Side-chain changes in a minibinder against RelE

A phenylalanine on a helix of the target, the bacterial addiction module toxin RelE, lay within a nonpolar patch bordered by lysines and a glutamate. This patch was the site for a 79-residue helical minibinder. Nothing was measured experimentally; all structures and binding effects were computational predictions.

Target sequence: MKKTKFVGIAQEEFLAEVTHYNKIKKGLGANLIVAVEKTAALALDLTQEFPHAGFPFAAGTRRIVVKGFPIFLVYKASSNDIIIFAVINQSRRSGSWSARSEANL

Starting binder: SKEIKKEIKETIKELAKEMPSYLSNTILAAASIVMGGEKPEEDPNKPLVEAFAAQFKSMSKEELLEFSRDLLEAVKEAQ

In silico complex, binder last:
């Protein structure tokens, strides 16, 4: 079973984005949940087959865009696990996620 | 009269059947906690489960039913 873990501020970021989109339009928060989970699974599958898959980001992390949303996930993937360090909305970018990827929290 | 709580529980059960294995149990676990259901044995996202459960508890039963139905539709569409 492949496992996705959101660590540190990524948990708050994910909930905040779900809440945000759910207020914009009925169903968008639900769509975001499904899209994020599907994107994480894809990132994990791609990393297993292509160890250099994804786009380098910082501090040994990679980024992948969530389809249908202006959001990317900052992650590290191993054989069975993916750790999400940040959920970043591109219109509200934060400059601090590089430091968080080293903490693994 | 309708029992909204019963409709929420039925929607959550259907959602559990439709969820692909790669989708997180986080949302199901959070919904189950709010509805008095069983907690999952293992969840690597326990803090996130708790955060979503708190959010769901702040919702009216009508809002939670609507969100649960929207989530079910999103899962079905993604397949």
């Amino acid at each position: 079973m492949k496992k996705t873990k959101f660590v540190g501020i990524a948990q708050e970021e994910f909930l905040a984005e779900v809440t945000h989109y759910n207020k914009i339009k009925k169903g968008l928060g639900a769509n975001l949940i499904v899209a994020v989970e599907k994107t994480a699974a894809l990132a994990l599958d791609l990393t297993q087959e292509f160890p250099h898959a994804g786009f380098p980001f910082a501090a040994g992390t990679r980024r992948i865009v969530v389809k249908g949303f202006p959001i990317f996930l900052v992650y590290k993937a191993s054989s069975n696990d993916i750790i999400i360090f940040a959920v970043i909305n591109q219109s509200r970018r934060s400059g601090s996620w590089s430091a968080r990827s080293e903490a693994n929290l | 009269s309708k029992e909204i709580k019963k409709e929420i529980k039925e929607t959550i059960k259907e959602l559990a059947k439709e969820m692909p294995s790669y989708l997180s149990n986080t949302i199901l676990a959070a919904a189950s906690i709010v509805m008095g259901g069983e907690k999952p044995e293992e969840d690597p996202n326990k803090p996130l489960v708790e955060a979503f459960a708190a959010q769901f508890k702040s919702m009216s039963k009508e809002e939670l039913l609507e969100f649960s139905r929207d989530l079910l539709e999103a899962v079905k569409e993604a397949q």

That phenylalanine, target Phe14, met Leu48 and Phe52 from the binder's third helix, while binder Ile27, Phe67 and Leu71 gathered around target Ile33. Every substitution below was made in the binder, on the running best, which was initially the starting design.

1. For the p.Asn45Glu + p.Leu48Ile + p.Glu66Arg + p.Ala74Glu variant, predicted binding deteriorated sharply. Binder Asn45 had hydrogen-bonded to the backbone of target Phe6, Leu48 had rested on target Gln11 and Phe14, Glu66 had paired with target Lys26, and Ala74 had touched target Val34. No reliable bound structure emerged. Arginine facing lysine and glutamate facing valine were plausible liabilities, but no substitution could be blamed individually.

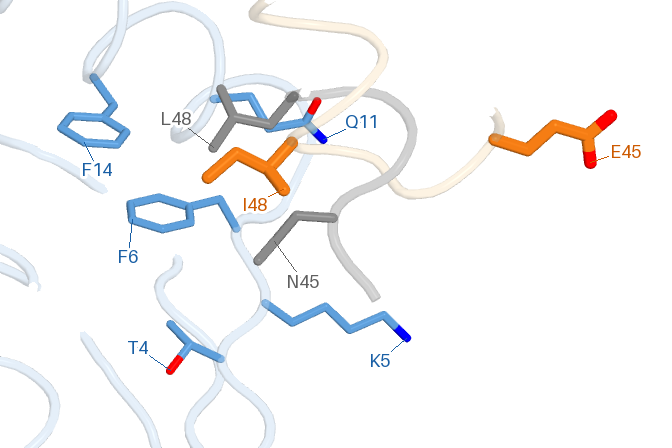
Binder p.Leu48Ile + p.Asn45Glu near target Thr4, Phe6, Gln11 and Phe14, with old side chains gray, new ones orange and target residues blue. These views use one predicted model apiece and draw its polar contacts as dashes; the text follows the consensus of the predictions, so the two can differ.

2. Modeling suggested that, upon p.Ser24Tyr, the binder gained affinity, and this variant became the running best. Serine on the second helix had made no lasting contact, whereas tyrosine lay against target Ile33, Val34 and Glu37. Its ring probably covered surface that serine could not reach. Elsewhere, binder Tyr22 met target Lys3, and binder Phe67 left target Ala30.

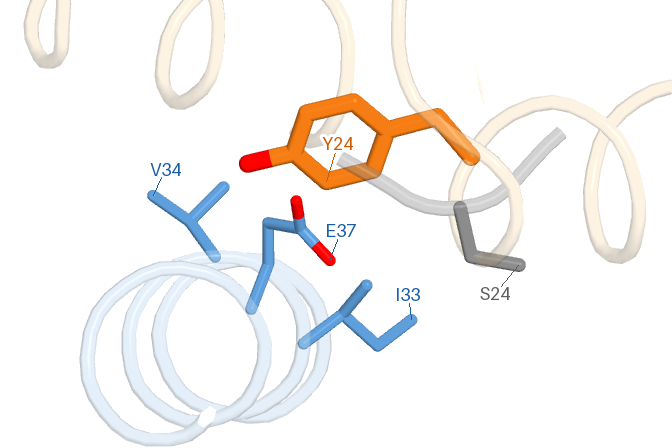
Binder p.Ser24Tyr beside target Ile33, Val34 and Glu37.

3. With p.Pro47Val + p.Leu71Ile, computed binding went down steeply. Binder Pro47 had only grazed target Gln11, while Leu71 on the fourth helix had covered target Ala30 and Ile33. The variant could not be placed with confidence. Both new side chains branch close to the backbone, which may have disturbed helix geometry or packing.

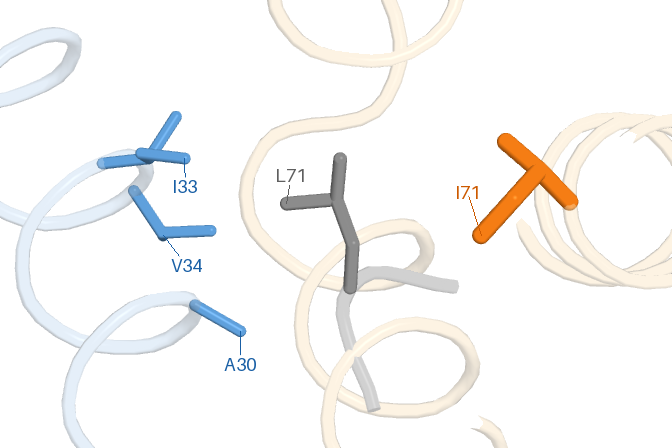
Binder p.Leu71Ile, overlaid on the earlier pose, with target Ala30, Ile33 and Val34.

4. The p.Val34Ala + p.Pro44Glu variant was expected to bind more tightly than the running best, and replaced it. Binder position 34 had no stable target contact before or after. In the loop, Glu44 formed a salt bridge with target Lys5 where proline had offered no steady contact, and binder Phe67 regained target Ala30. Charge pairing was a plausible cause, although the substitutions were not tried separately.

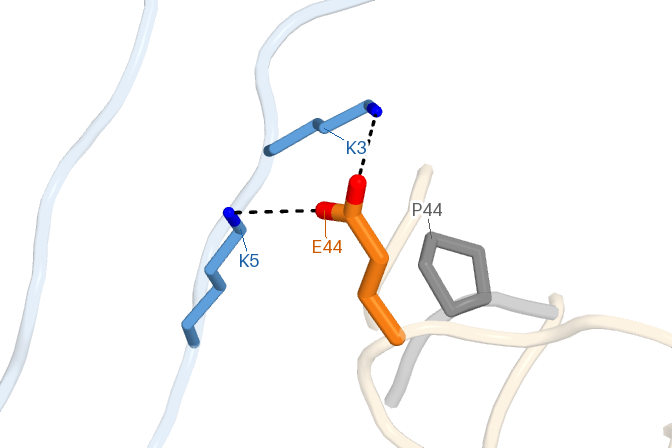
Binder p.Pro44Glu near target Lys3 and Lys5.

5. When placed in the running best, p.Tyr22Glu + p.Tyr24Ser shifted predicted binding unfavorably. Binder Glu22 kept tyrosine's contacts with target Lys3 and Thr4 but lost Met1, and binder Ser24 gave up target Ile33, Val34 and Glu37. Undoing step 2 probably contributed, leaving the effect of the glutamate uncertain.

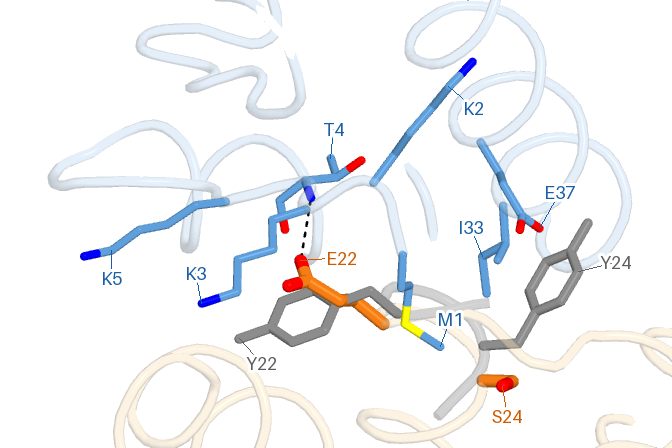
Binder p.Tyr22Glu + p.Tyr24Ser with target Met1 through Lys5, Ile33 and Glu37.

6. For the p.Leu48Met + p.Ala74Leu variant, modeled binding deteriorated greatly. Methionine touched target Phe6, Gln11 and Phe14, as leucine had. Binder Leu74 reached beyond target Val34 to Ala30 and Asn31, but binder Tyr22 and Asn45 lost their hold on target Thr4, and binder Pro47 left target Gln11. Added bulk on one side may have displaced the other, a reason to inspect the whole interface after a local change.

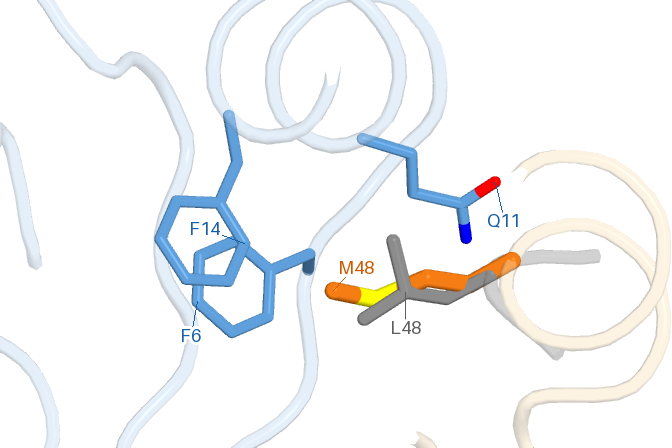
Binder p.Leu48Met among target Phe6, Gln11 and Phe14.

7. Modeling suggested that, upon p.Met19Ala + p.Tyr22Asn + p.Gln55Arg + p.Glu73Lys, the binder gained affinity, and all four were carried forward. Binder Asn22 lost target Met1 but stayed against Lys3 and Thr4, adding a hydrogen bond to the Thr4 backbone. The longer Arg55 kept target Leu15 and also reached Thr19. Binder positions 19 and 73 made no persistent contact, and Glu44 lost its salt bridge to target Lys5. The new contacts may together have outweighed those lost.

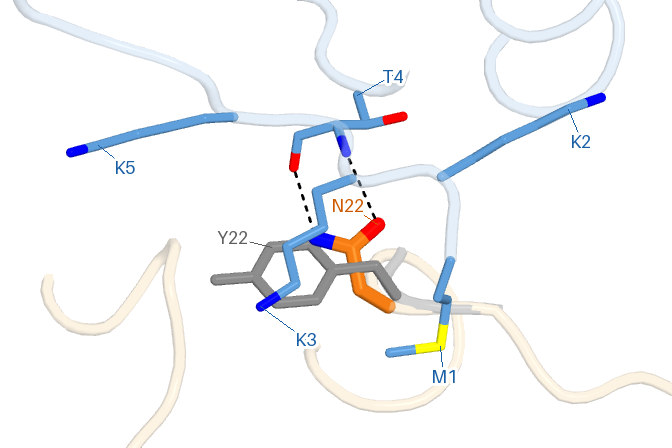
Binder p.Tyr22Asn alongside target Met1 through Lys5.

8. With p.Ile4Val + p.Tyr24Leu, predicted binding roughly stayed put, so the running best was kept. Neither residue at binder position 4 engaged the target. Leu24 lacked tyrosine's packing, but binder Ser21, Leu23 and Phe67 picked up target Glu37, Phe6 and Ala30, respectively. These adjustments may have compensated for the missing ring.

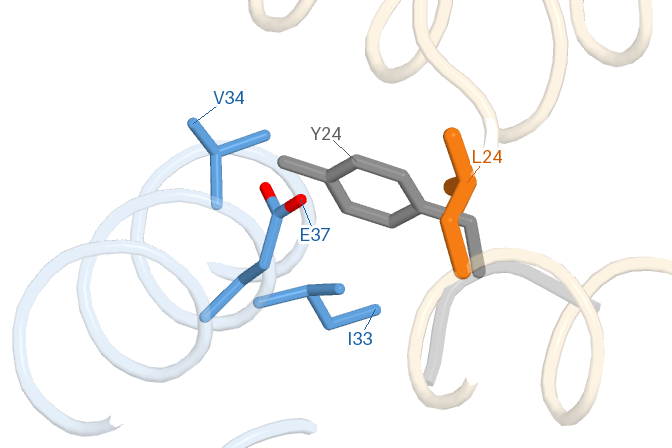
Binder p.Tyr24Leu near target Ile33, Val34 and Glu37.

9. The p.Tyr24Ile + p.Lys39Asn + p.Glu44Pro + p.Asp70Ser variant was expected to bind about as well as the running best, and was not adopted. Binder Ile24 only brushed the surface tyrosine had covered, and position 39 remained unengaged. Pro44 removed the salt bridge that Glu44 by then made with target Lys3. Ser70 gave up a salt bridge to target Lys26 and a hydrogen bond to the Gly27 backbone. Either these polar contacts mattered little, or the neighboring contacts seen in step 8, which reappeared here, offset them.

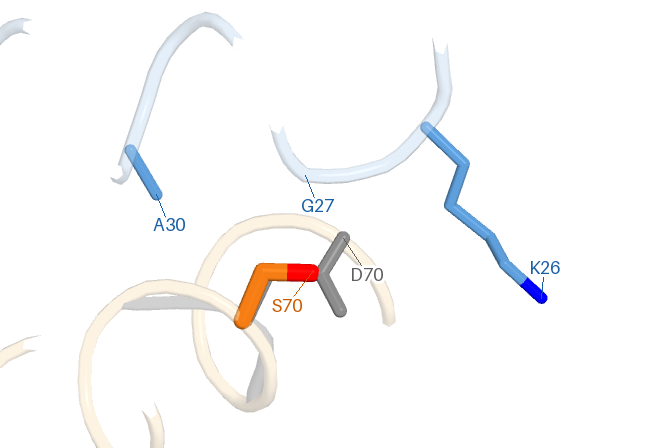
Binder p.Asp70Ser beside target Lys26, Gly27 and Ala30.

10. When placed in the running best, p.Val75Ile left computed binding about where it was, and was not retained. Both side chains merely skimmed target Val34 from the fourth helix, so the extra carbon apparently found little to cover.

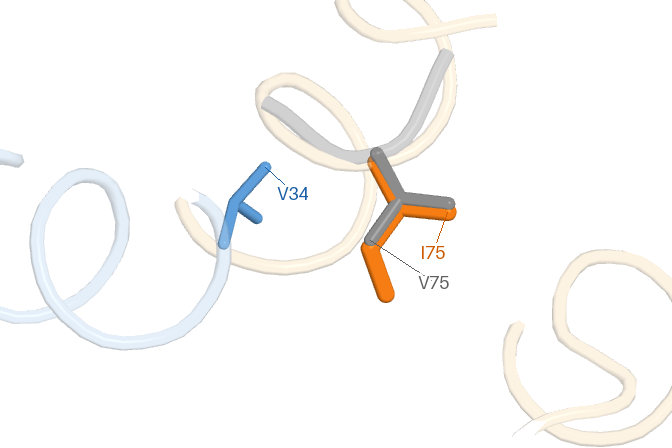
Binder p.Val75Ile next to target Val34.

11. For the p.Asn45Tyr + p.Phe67Tyr variant, predicted binding deteriorated severely. Binder Asn45 had hydrogen-bonded to the backbone of target Thr4 and Phe6, and binder Phe67 had nestled against target Val18, Asn22 and Ile33. No dependable complex was obtained. Losing the compact amide or pushing a hydroxyl into a largely nonpolar space could each have been costly.

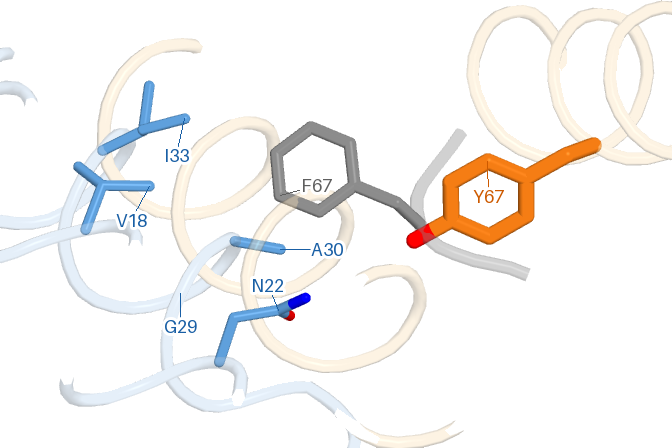
Binder p.Phe67Tyr, overlaid on the earlier pose, with target Val18, Asn22, Ala30 and Ile33.

12. Modeling suggested that, upon p.Tyr24Trp + p.Glu44Leu + p.Glu66Arg + p.Phe67Leu, the binder lost much of its affinity. Its position on the target became uncertain, so only the old contacts offered clues. The glutamates had faced target Lys3 and Lys26, and both original rings had touched target Ile33. Poorer charge pairing and altered packing were both possible explanations.

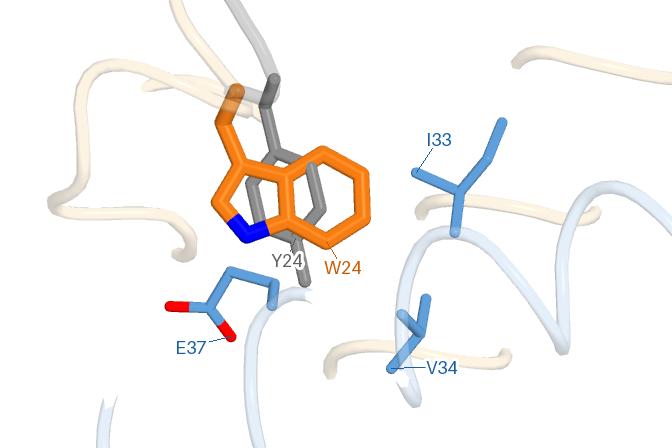
Binder p.Tyr24Trp with target Ile33, Val34 and Glu37.

13. With p.Leu48Val + p.Phe52Ile + p.Glu66Trp + p.Phe67Ile, predicted binding went far down. Binder Leu48 and Phe52 had shared target Phe14, with Phe52 also covering Leu15 and Val18, and binder Phe67 had continued this surface toward target Ile33. Smaller, branched replacements probably left gaps, while tryptophan removed an acid beside target Lys26. Without a trustworthy bound model, these causes remained conjecture.

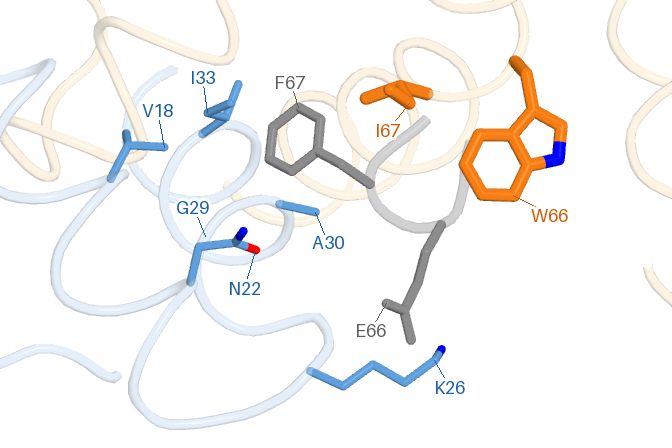
Binder p.Phe67Ile + p.Glu66Trp, overlaid on the earlier pose, with target Val18, Asn22, Lys26 and Ile33.

14. The p.Ala51Leu variant was expected to bind about as well as the running best, which stayed in place. Alanine on the third helix had scarcely reached target Leu15, whereas leucine leaned on target Gln11 and Glu12. These polar partners probably offered a hydrophobic side chain little reward.

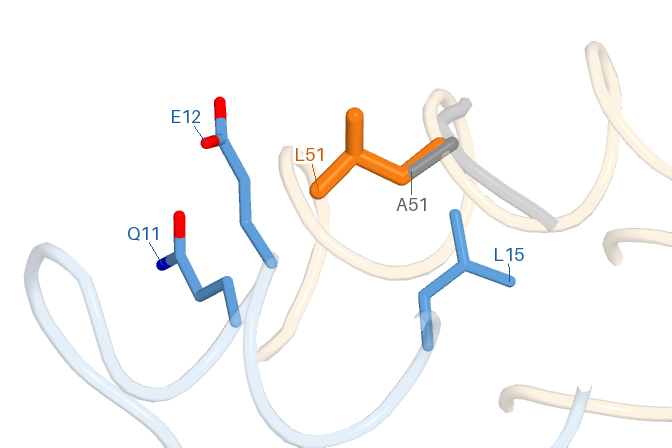
Binder p.Ala51Leu near target Gln11, Glu12 and Leu15.

15. When placed in the running best, p.Leu23Tyr + p.Phe67Asn + p.Val75Phe + p.Ala78Gln shifted modeled binding very unfavorably. Binder Leu23 had fitted against target Phe14 and Glu37, while Val75 and Ala78 had been peripheral. The new contacts could not be assigned reliably. Crowding at binder position 23, or a small polar group replacing the ring against target Val18 and Ile33, may have disrupted the interface.

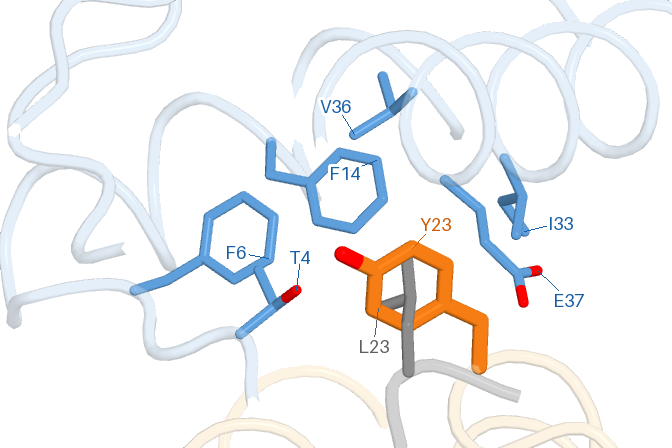
Binder p.Leu23Tyr among target Phe6, Phe14, Ile33 and Glu37.

16. For the p.Tyr24Trp variant, predicted binding deteriorated sharply. Tryptophan still met target Ile33, Val34 and Glu37. Binder Phe67 gained target Ala30 and the backbone of binder Ala78 hydrogen-bonded to target Lys38, but binder Leu23 lost target Phe14. The larger ring may have nudged its neighbor away, though the contacts did not explain so large a loss.

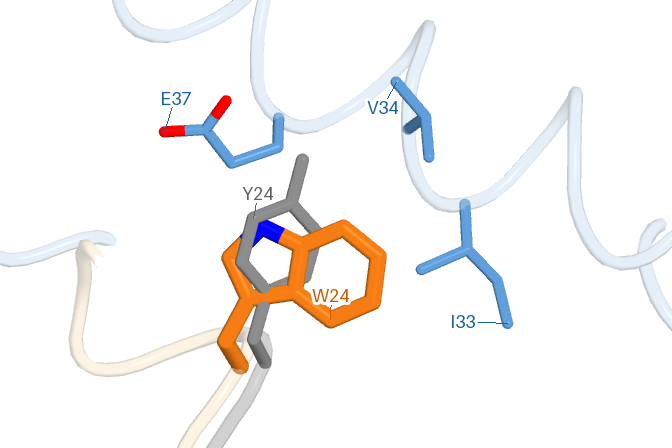
Binder p.Tyr24Trp beside target Ile33, Val34 and Glu37.

The overall best design came from step 7 and was predicted to bind far better than the start. It carried p.Met19Ala + p.Tyr22Asn + p.Ser24Tyr + p.Val34Ala + p.Pro44Glu + p.Gln55Arg + p.Glu73Lys.

Final binder: SKEIKKEIKETIKELAKEAPSNLYNTILAAASIAMGGEKPEEDENKPLVEAFAARFKSMSKEELLEFSRDLLKAVKEAQ

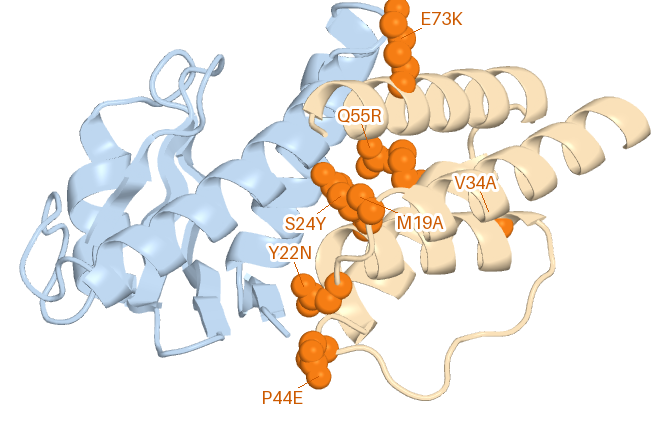
The final complex, with the target pale blue, the binder pale orange and side chains differing from the start as orange spheres.

The predictions favored a nonpolar binder face of Leu23, Ile27, Leu48, Phe52, Phe67 and Leu71 over target Phe14, Leu15, Val18 and Ile33, with a small Ala74 against target Val34. Every variant that altered this face fared much worse, although always with several substitutions at once. At binder position 24, they favored tyrosine over serine and strongly over tryptophan, while leucine and isoleucine were tolerated alongside other changes.

Around that face, the favored design used asparagines at binder positions 22 and 45 to hydrogen-bond to the target's strand, and Arg55 to span target Leu15 and Thr19. Acidic binder residues 44, 66 and 70 faced target lysines, though those at 44 and 70 appeared replaceable. Larger hydrophobic residues at binder positions 51 and 75 brought no predicted gain. The changes to avoid appeared to be those that shrank, crowded or added polarity to the central packing.